Designing a minibinder against a TetR family C-terminal domain

The target is a Bacillaceae protein containing the C-terminal domain of a TetR family transcriptional regulator. Its binding site is largely helical, with aromatic and aliphatic side chains bordered by charged and polar ones.

Target sequence: MILKPEQTFSEEHISTILKKRDKYASIFDKFIEEGVESGDFVVKEKKLARMIILGAMNWIQQWYSPDGKMSKEEISQIYSEYFLKMLT

Starting binder, 91 residues: MSIKKFKKQIKLAIKMEMYLALVAKGASKDDKEDVIKSMKKIVDELSDDEEFKKNVKKALKALDSMDYDEPQDAMIAILEAIAEEDEAESQ

Predicted starting complex, target first:
């Protein structure tokens, strides 16, 4: 998770963000674990799969523009398809 | 967990990252609201449970009004509500 440029924060605020990022990551671990348990997903290492997915999604904050040629729907569809290929 | 449900959960998370990008760039209210509307549509497609939909839409409304301390808090609340709904359906 990358801090946004307009956020100038105290150490207490930064610590809070990091704790929430950890909680956010664990929610995705749960999603992946459920898919592996159901047989829908086959992954070599669940935590690495989660880190790849979260890293790619977090990086959207750096480049996404509403003025881009691809719609938000097209971008999200393609990302979801790539993530599924990685997990299946 | 179904593949269709997973895809919708990923799309919801991606829309949240797009929302955060718009906030960071100082994008127009219309652009930010358009992303929120797209997220609400995904929430309606994820569940028929009216209480779940109400809770998630409440979190999305807080994003729009900036009632959360951090936009990421609203994202965490949305993902937690999704996880709670998924557990209930698995029973």
């Amino acid at each position: 998770m990358i801090l946004k440029p307009e956020q100038t924060f105290s150490e207490e605020h930064i610590s809070t963000i990091l704790k929430k990022r950890d909680k956010y990551a664990s929610i995705f671990d749960k999603f992946i674990e459920e898919g592996v348990e159901s047989g829908d997903f086959v992954v070599k290492e669940k935590k690495l799969a989660r880190m790849i997915i979260l890293g790619a999604m977090n990086w959207i904050q750096q480049w996404y523009s509403p003025d881009g040629k691809m719609s938000k729907e097209e971008i999200s569809q393609i990302y979801s398809e790539y993530f599924l290929k990685m997990l299946t | 967990m179904s593949i269709k449900k997973f895809k919708k959960q990923i799309k919801l998370a991606i829309k949240m990252e797009m929302y955060l990008a718009l906030v960071a760039k100082g994008a127009s209210k219309d652009d930010k609201e358009d992303v929120i509307k797209s997220m609400k549509k995904i929430v309606d497609e994820l569940s028929d449970d009216e209480e779940f939909k109400k809770n998630v839409k409440k979190a999305l409304k807080a994003l729009d009004s900036m009632d959360y301390d951090e936009p990421q808090d609203a994202m965490i609340a949305i993902l937690e509500a999704i996880a709670e709904e998924d557990e209930a359906e698995s029973q």

Binder helix 1 runs across the site from target F41 and L84, past M57, to Y64. Helix 2 lies near target P66 and K72, and helix 4 follows target K20 through K30. All structures and effects described here are computed, not measured. Mutations always refer to the binder, and each trial is compared with the current lead, initially the starting design.

Trial 1 introduces K15Y+M75K, and the binder is predicted to grip the target better. In helix 1, K15 forms a salt bridge with target E73. Tyrosine gives this up but stays against target K72 and adds contact and a hydrogen bond with target S76. In helix 4, K75 rests on target Y24 as methionine did. The tyrosine's fit is a plausible source of the gain, though neither mutation is tested alone. Both are carried forward in the current lead.

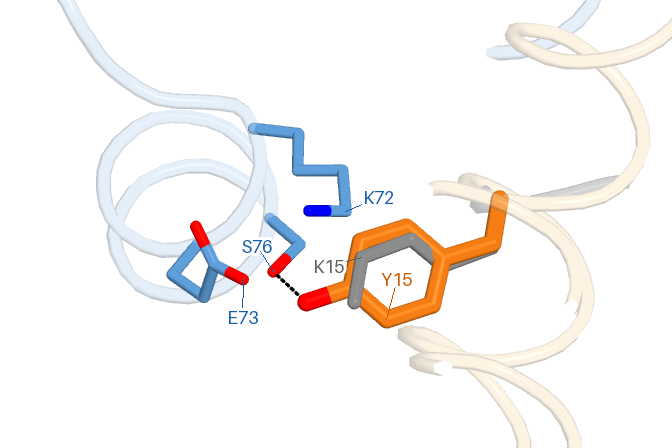
K15Y beside target K72, E73 and S76, with the old side chain gray, the new one orange and target residues blue. Here and below, any dashes link polar atoms that lie close in one sampled model; the discussion ignores those that don't recur across predictions.

Trial 2 evaluates Q9F+D86K, and the predicted verdict is neutral. Phenylalanine extends the reach of helix 1 position 9 from target F31 to I27 and F28 as well. In helix 4, K86 removes a negative charge near target E34 but finds no lasting partner. Both look chemically sensible, yet contacts fade elsewhere, including that of binder I10 with target M57, perhaps offsetting any benefit. Neither mutation is kept.

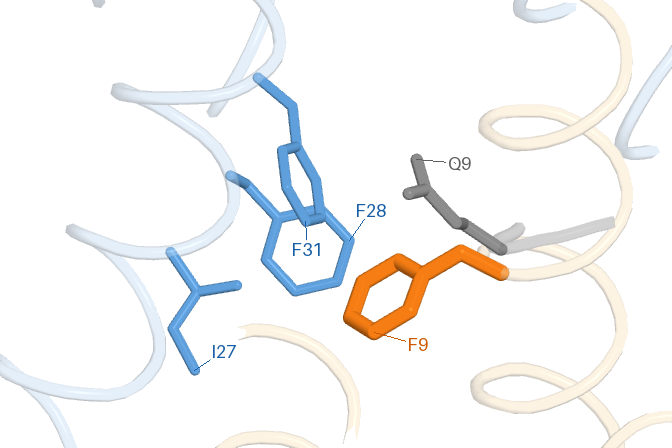
Q9F with target I27, F28 and F31.

When E17G+L22I enters the current lead in trial 3, predicted binding weakens. Binder E17, in helix 1, lies against target M57 and I60 and hydrogen-bonds to Q61, whereas glycine only grazes Q61. Farther along the helix, I22 retains leucine's contacts with target Y64 and P66. The glycine is the likelier cause, since it removes a well-placed side chain and tends to destabilize helices. The pair is dropped.

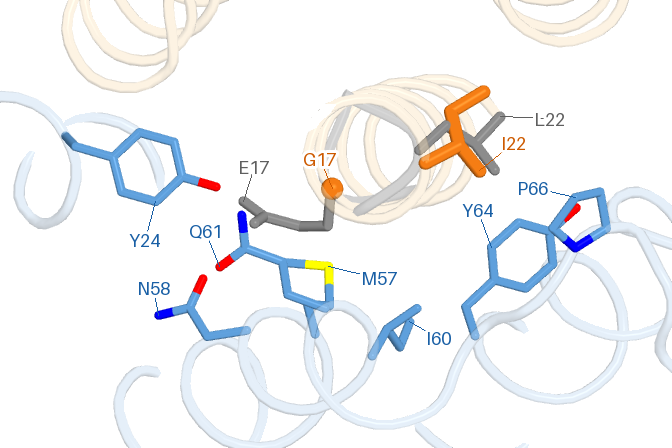
E17G+L22I with target Y24, M57, N58, I60, Q61, Y64 and P66.

With E80D+E87R in trial 4, the modelled grip is about the same. The shorter aspartate in helix 4 no longer nestles against target K23 but preserves the salt bridge to it. Position 87 has no persistent target contact with either charge, which may explain why the reversal is tolerated. The current lead stands.

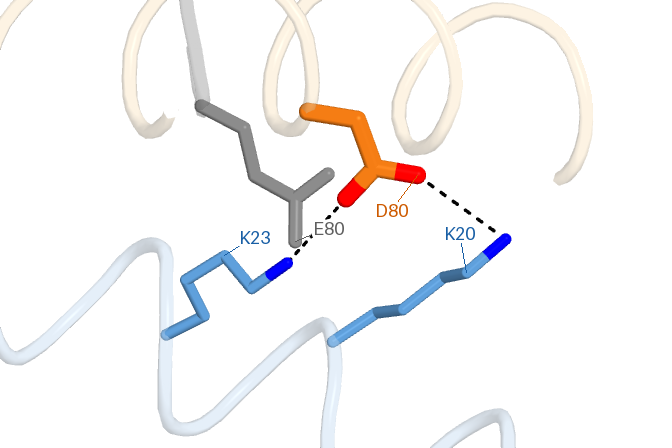
E80D with target K20 and K23, the old binder laid onto the new pose.

Trial 5 tests E17P+D34V, and the computed result is a loss. Proline touches target I60 and Q61 but loses the M57 contact and the Q61 hydrogen bond, and it lacks the backbone NH that a helix needs. In helix 2, valine trades aspartate's salt bridge with target K72 for a glancing contact. The pose shifts, and binder Y15 parts from target S76. Either mutation could be responsible, and both are discarded.

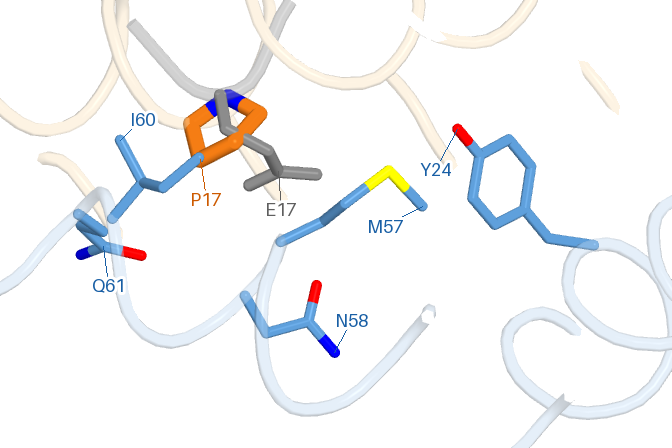
E17P with target Y24, M57, N58, I60 and Q61.

Introducing A21S+D31I in trial 6 leaves predicted binding essentially unchanged. In helix 1, serine gains a hydrogen bond to the backbone of target Q61 but loses alanine's contact with target Y64, possibly an even exchange. In helix 2, isoleucine meets target P66 just as aspartate did, so its greater hydrophobicity finds no new partner. Neither is adopted.

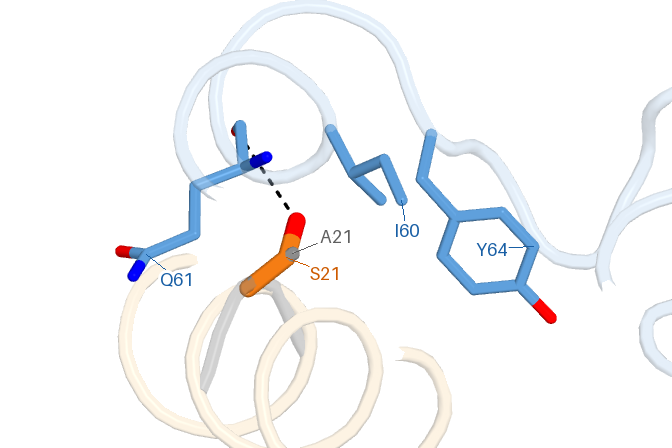
A21S with target I60, Q61 and Y64.

With K11N+V35E in trial 7, the binder is expected to grip far worse. The long K11 side chain in helix 1 lies along target S76 and Q77 and hydrogen-bonds to Q77. Asparagine manages only a hydrogen bond to S76, and binder K7 also loses touch with target S80. In helix 2, E35 replaces valine's nonpolar contact with target K72 by a salt bridge. That bridge may add little, since binder D34 already pairs with this lysine in the current lead. The pair is rejected.

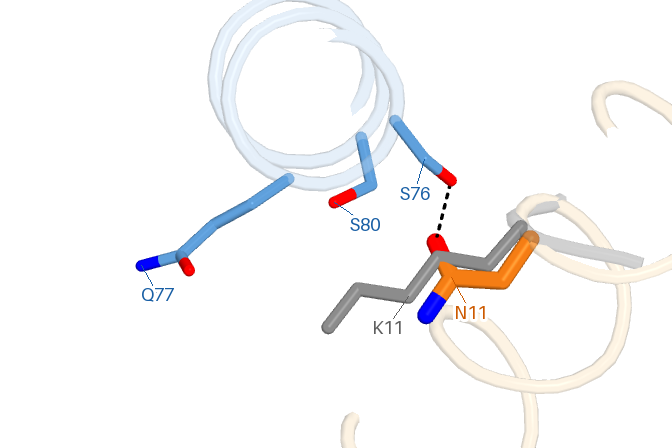
K11N with target S76, Q77 and S80.

Trial 8 evaluates I10L+A83L, and the predicted verdict is a gain. In helix 1, L10 keeps isoleucine's contacts with target F28, S80 and F83 while exchanging M57 for L84. In helix 4, A83 hardly reaches target I27 and F31, but leucine settles against both and against K30. Binder M1 also moves from target F31 toward G35 and D40, forming a backbone hydrogen bond with D40. Fuller coverage of hydrophobic surface probably helps, although the credit cannot be divided. Both mutations join K15Y+M75K in the current lead.

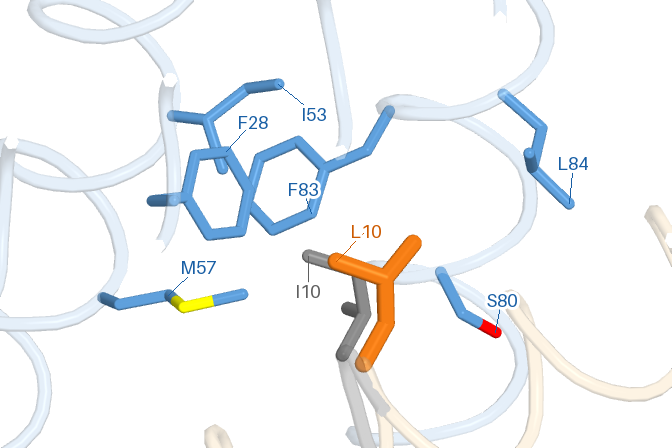
I10L with target F28, I53, M57, S80, F83 and L84.

When A24K+D86K is introduced in trial 9, modelled binding is weakened. In helix 1, A24 has no regular partner, and lysine merely brushes target Q62. K86 now touches target F31 and turns the like-charge pairing with E34 into a salt bridge. However, binder Y68, L79 and E80 lose contact with target I17, F31 and I27, respectively. An exposed salt bridge may be too little compensation for this looser fit along helix 4. The current lead is retained.

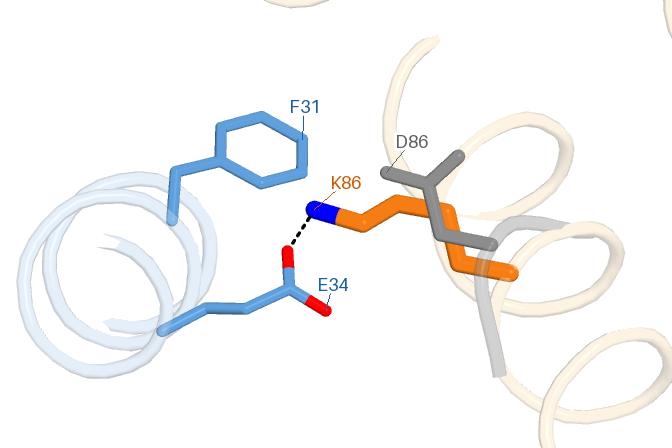
D86K in trial 9, with target F31 and E34.

Trial 10 returns to Q9F+D86K, and with it the current lead is predicted to grip worse. F9 lies against target F28 and F31, where glutamine only skimmed F31, and K86 again bridges to target E34. Meanwhile binder M1 returns to target F31 and loses G35 and D40, including the hydrogen bond. This pair was neutral before I10L+A83L, so its effect appears to depend on its surroundings, perhaps through crowding around target F31. It is again set aside.

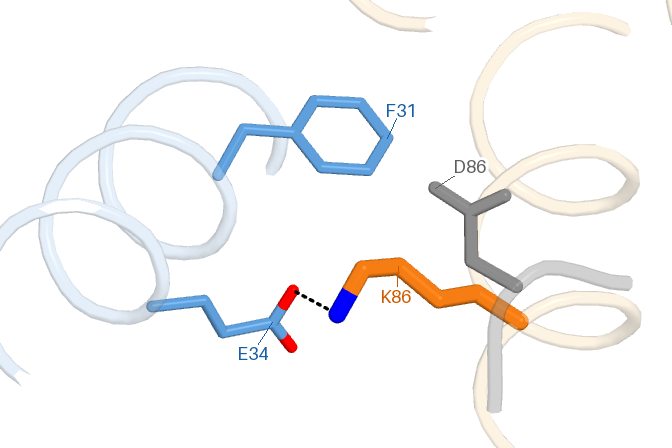
D86K in trial 10, with target F31 and E34.

Trial 11 tests I14M+M18K, and the computed outcome is a loss. Both helix 1 residues keep their partners: target M57, S76 and Y79 for position 14, and target Y64, K72 and I75 for position 18. Both also reach target I60, and K18 hydrogen-bonds to target S76 and the backbone of K72. These additions may not repay the cost of putting a charge in largely nonpolar surroundings, and binder M1 loses its hydrogen bond to target D40. Neither mutation is kept.

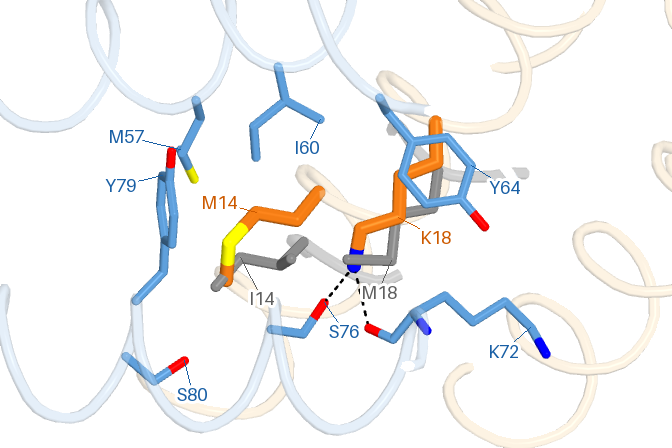
I14M+M18K with target M57, I60, Y64, K72, S76, Y79 and S80.

Adding A13M+D86K in trial 12 leaves expected binding essentially unchanged. In helix 1, alanine touches only target M57, while methionine also reaches Y24 and F28. K86 once more meets target F31 and E34. As in trial 9, binder Y68 and E80 lose target I17 and I27, so gains and losses may cancel. The current lead stays.

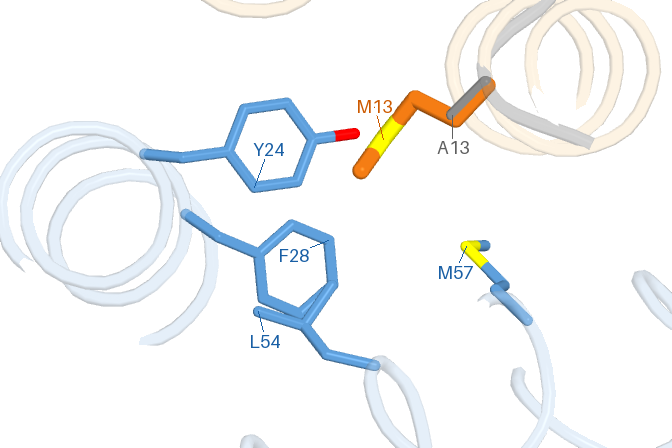
A13M with target Y24, F28, L54 and M57.

With D34Y+D73Y in trial 13, the modelled grip is worse. The aspartates, in helices 2 and 4, form salt bridges with target K72 and K20, respectively. Y34 instead leans on target K72 and E73 and hydrogen-bonds to E73, while Y73 meets target F9 in a shifted pose. The charge pairs may help hold the binder in register, a role these bulky neutral rings seem unable to fill. Both mutations are dropped.

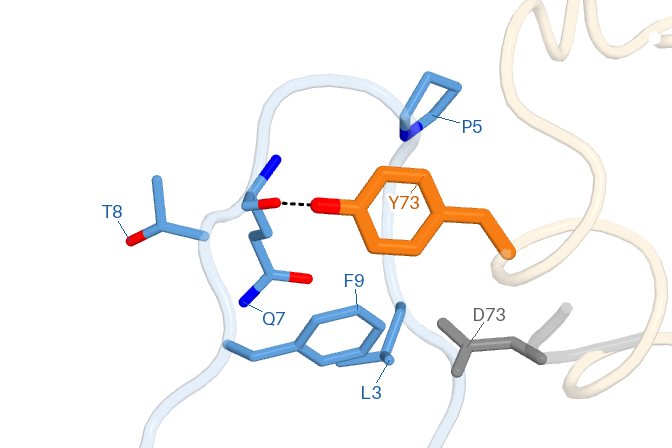
D73Y with target L3, P5, Q7, T8 and F9, the old binder laid onto the new pose.

Trial 14 evaluates L22T+Y68V, and the predicted verdict is a large loss. The small, polar threonine scarcely reaches target Y64 and P66, which leucine covers. In helix 4, valine loses tyrosine's contact with target I17. Binder D31 also comes near the like charge of target D67, and binder M1 leaves target G35 and D40. Shrinking side chains at separate edges of the interface plausibly loosens the whole fit. The pair is discarded.

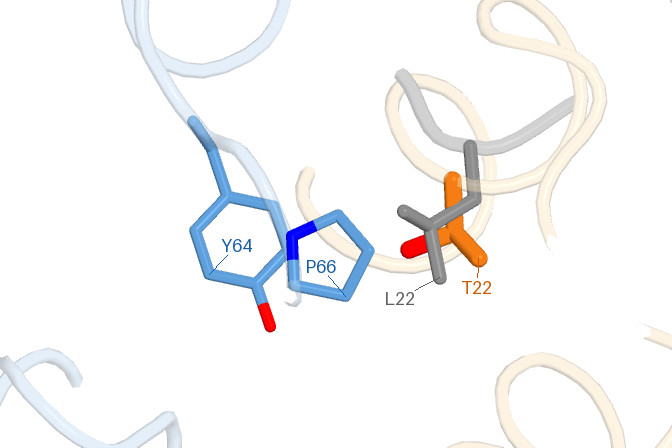
L22T with target Y64 and P66.

When K11H+E80D is introduced in trial 15, predicted binding is weakened. Histidine touches and hydrogen-bonds to target S76 but, like asparagine, abandons Q77. D80 leaves target K23 and I27 and bridges to K20 instead, while binder K7 loses its salt bridge with target E81. Because E80D was part of a neutral pair in trial 4, suspicion falls on the histidine, though that trial used an earlier lead. Neither is adopted.

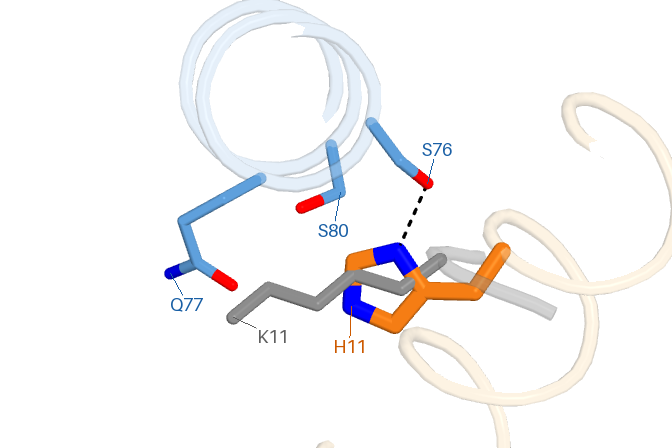
K11H with target S76, Q77 and S80.

With K11Q+L22K in trial 16, the binder is expected to grip worse. Glutamine keeps the contact with target S76 and the hydrogen bond to Q77, but no longer lies snugly along Q77. K22 still meets target Y64 and P66, while bringing a charge to that nonpolar patch. Binder M1 again loses target G35 and D40. The local changes are modest and do not fully explain the result. The pair is not kept.

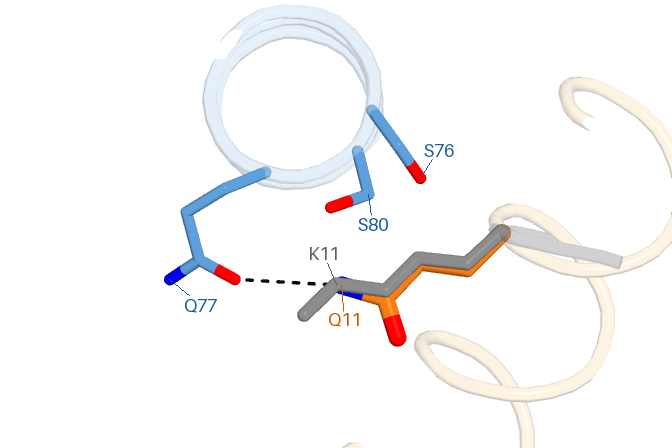
K11Q with target S76, Q77 and S80.

The best design overall is the one from trial 8, carrying I10L+K15Y+M75K+A83L. It is predicted to bind far better than the starting design, and its interface is modelled with confidence.

Final binder: MSIKKFKKQLKLAIYMEMYLALVAKGASKDDKEDVIKSMKKIVDELSDDEEFKKNVKKALKALDSMDYDEPQDAKIAILEAILEEDEAESQ

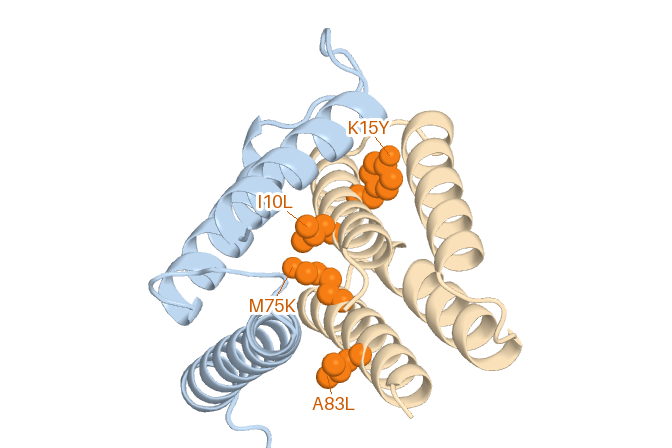
The final complex, with the target pale blue, the binder pale orange and side chains that differ from the start as orange spheres.

Against this target, the predictions favor a hydrophobic face on binder helix 1. Binder I3, F6 and L10 cover the region around target F28, F41 and L84, binder I14 and M18 continue past target M57 and I75, and binder L22 covers target Y64 and P66. On helix 4, the favored design places Y68 against target I17, and I76, L79 and L83 along target Y24, I27 and F31. Its polar anchors are binder K11 at target Q77, Y15 at target S76 and E17 at target Q61. Acidic side chains at binder positions 34, 73 and 80 answer target K72, K20 and K23.

Because mutations came in pairs, the cautions about single positions are inferences. The predictions argue against replacing binder K11, using glycine or proline at 17, placing lysine at 18 or 22, shrinking 22 and 68, or removing the acids at 34 and 73. They show no net benefit from pairs containing D86K, despite its salt bridge, or from those adding bulk at 9 or 13. They favor filling hydrophobic space while preserving the existing polar anchors.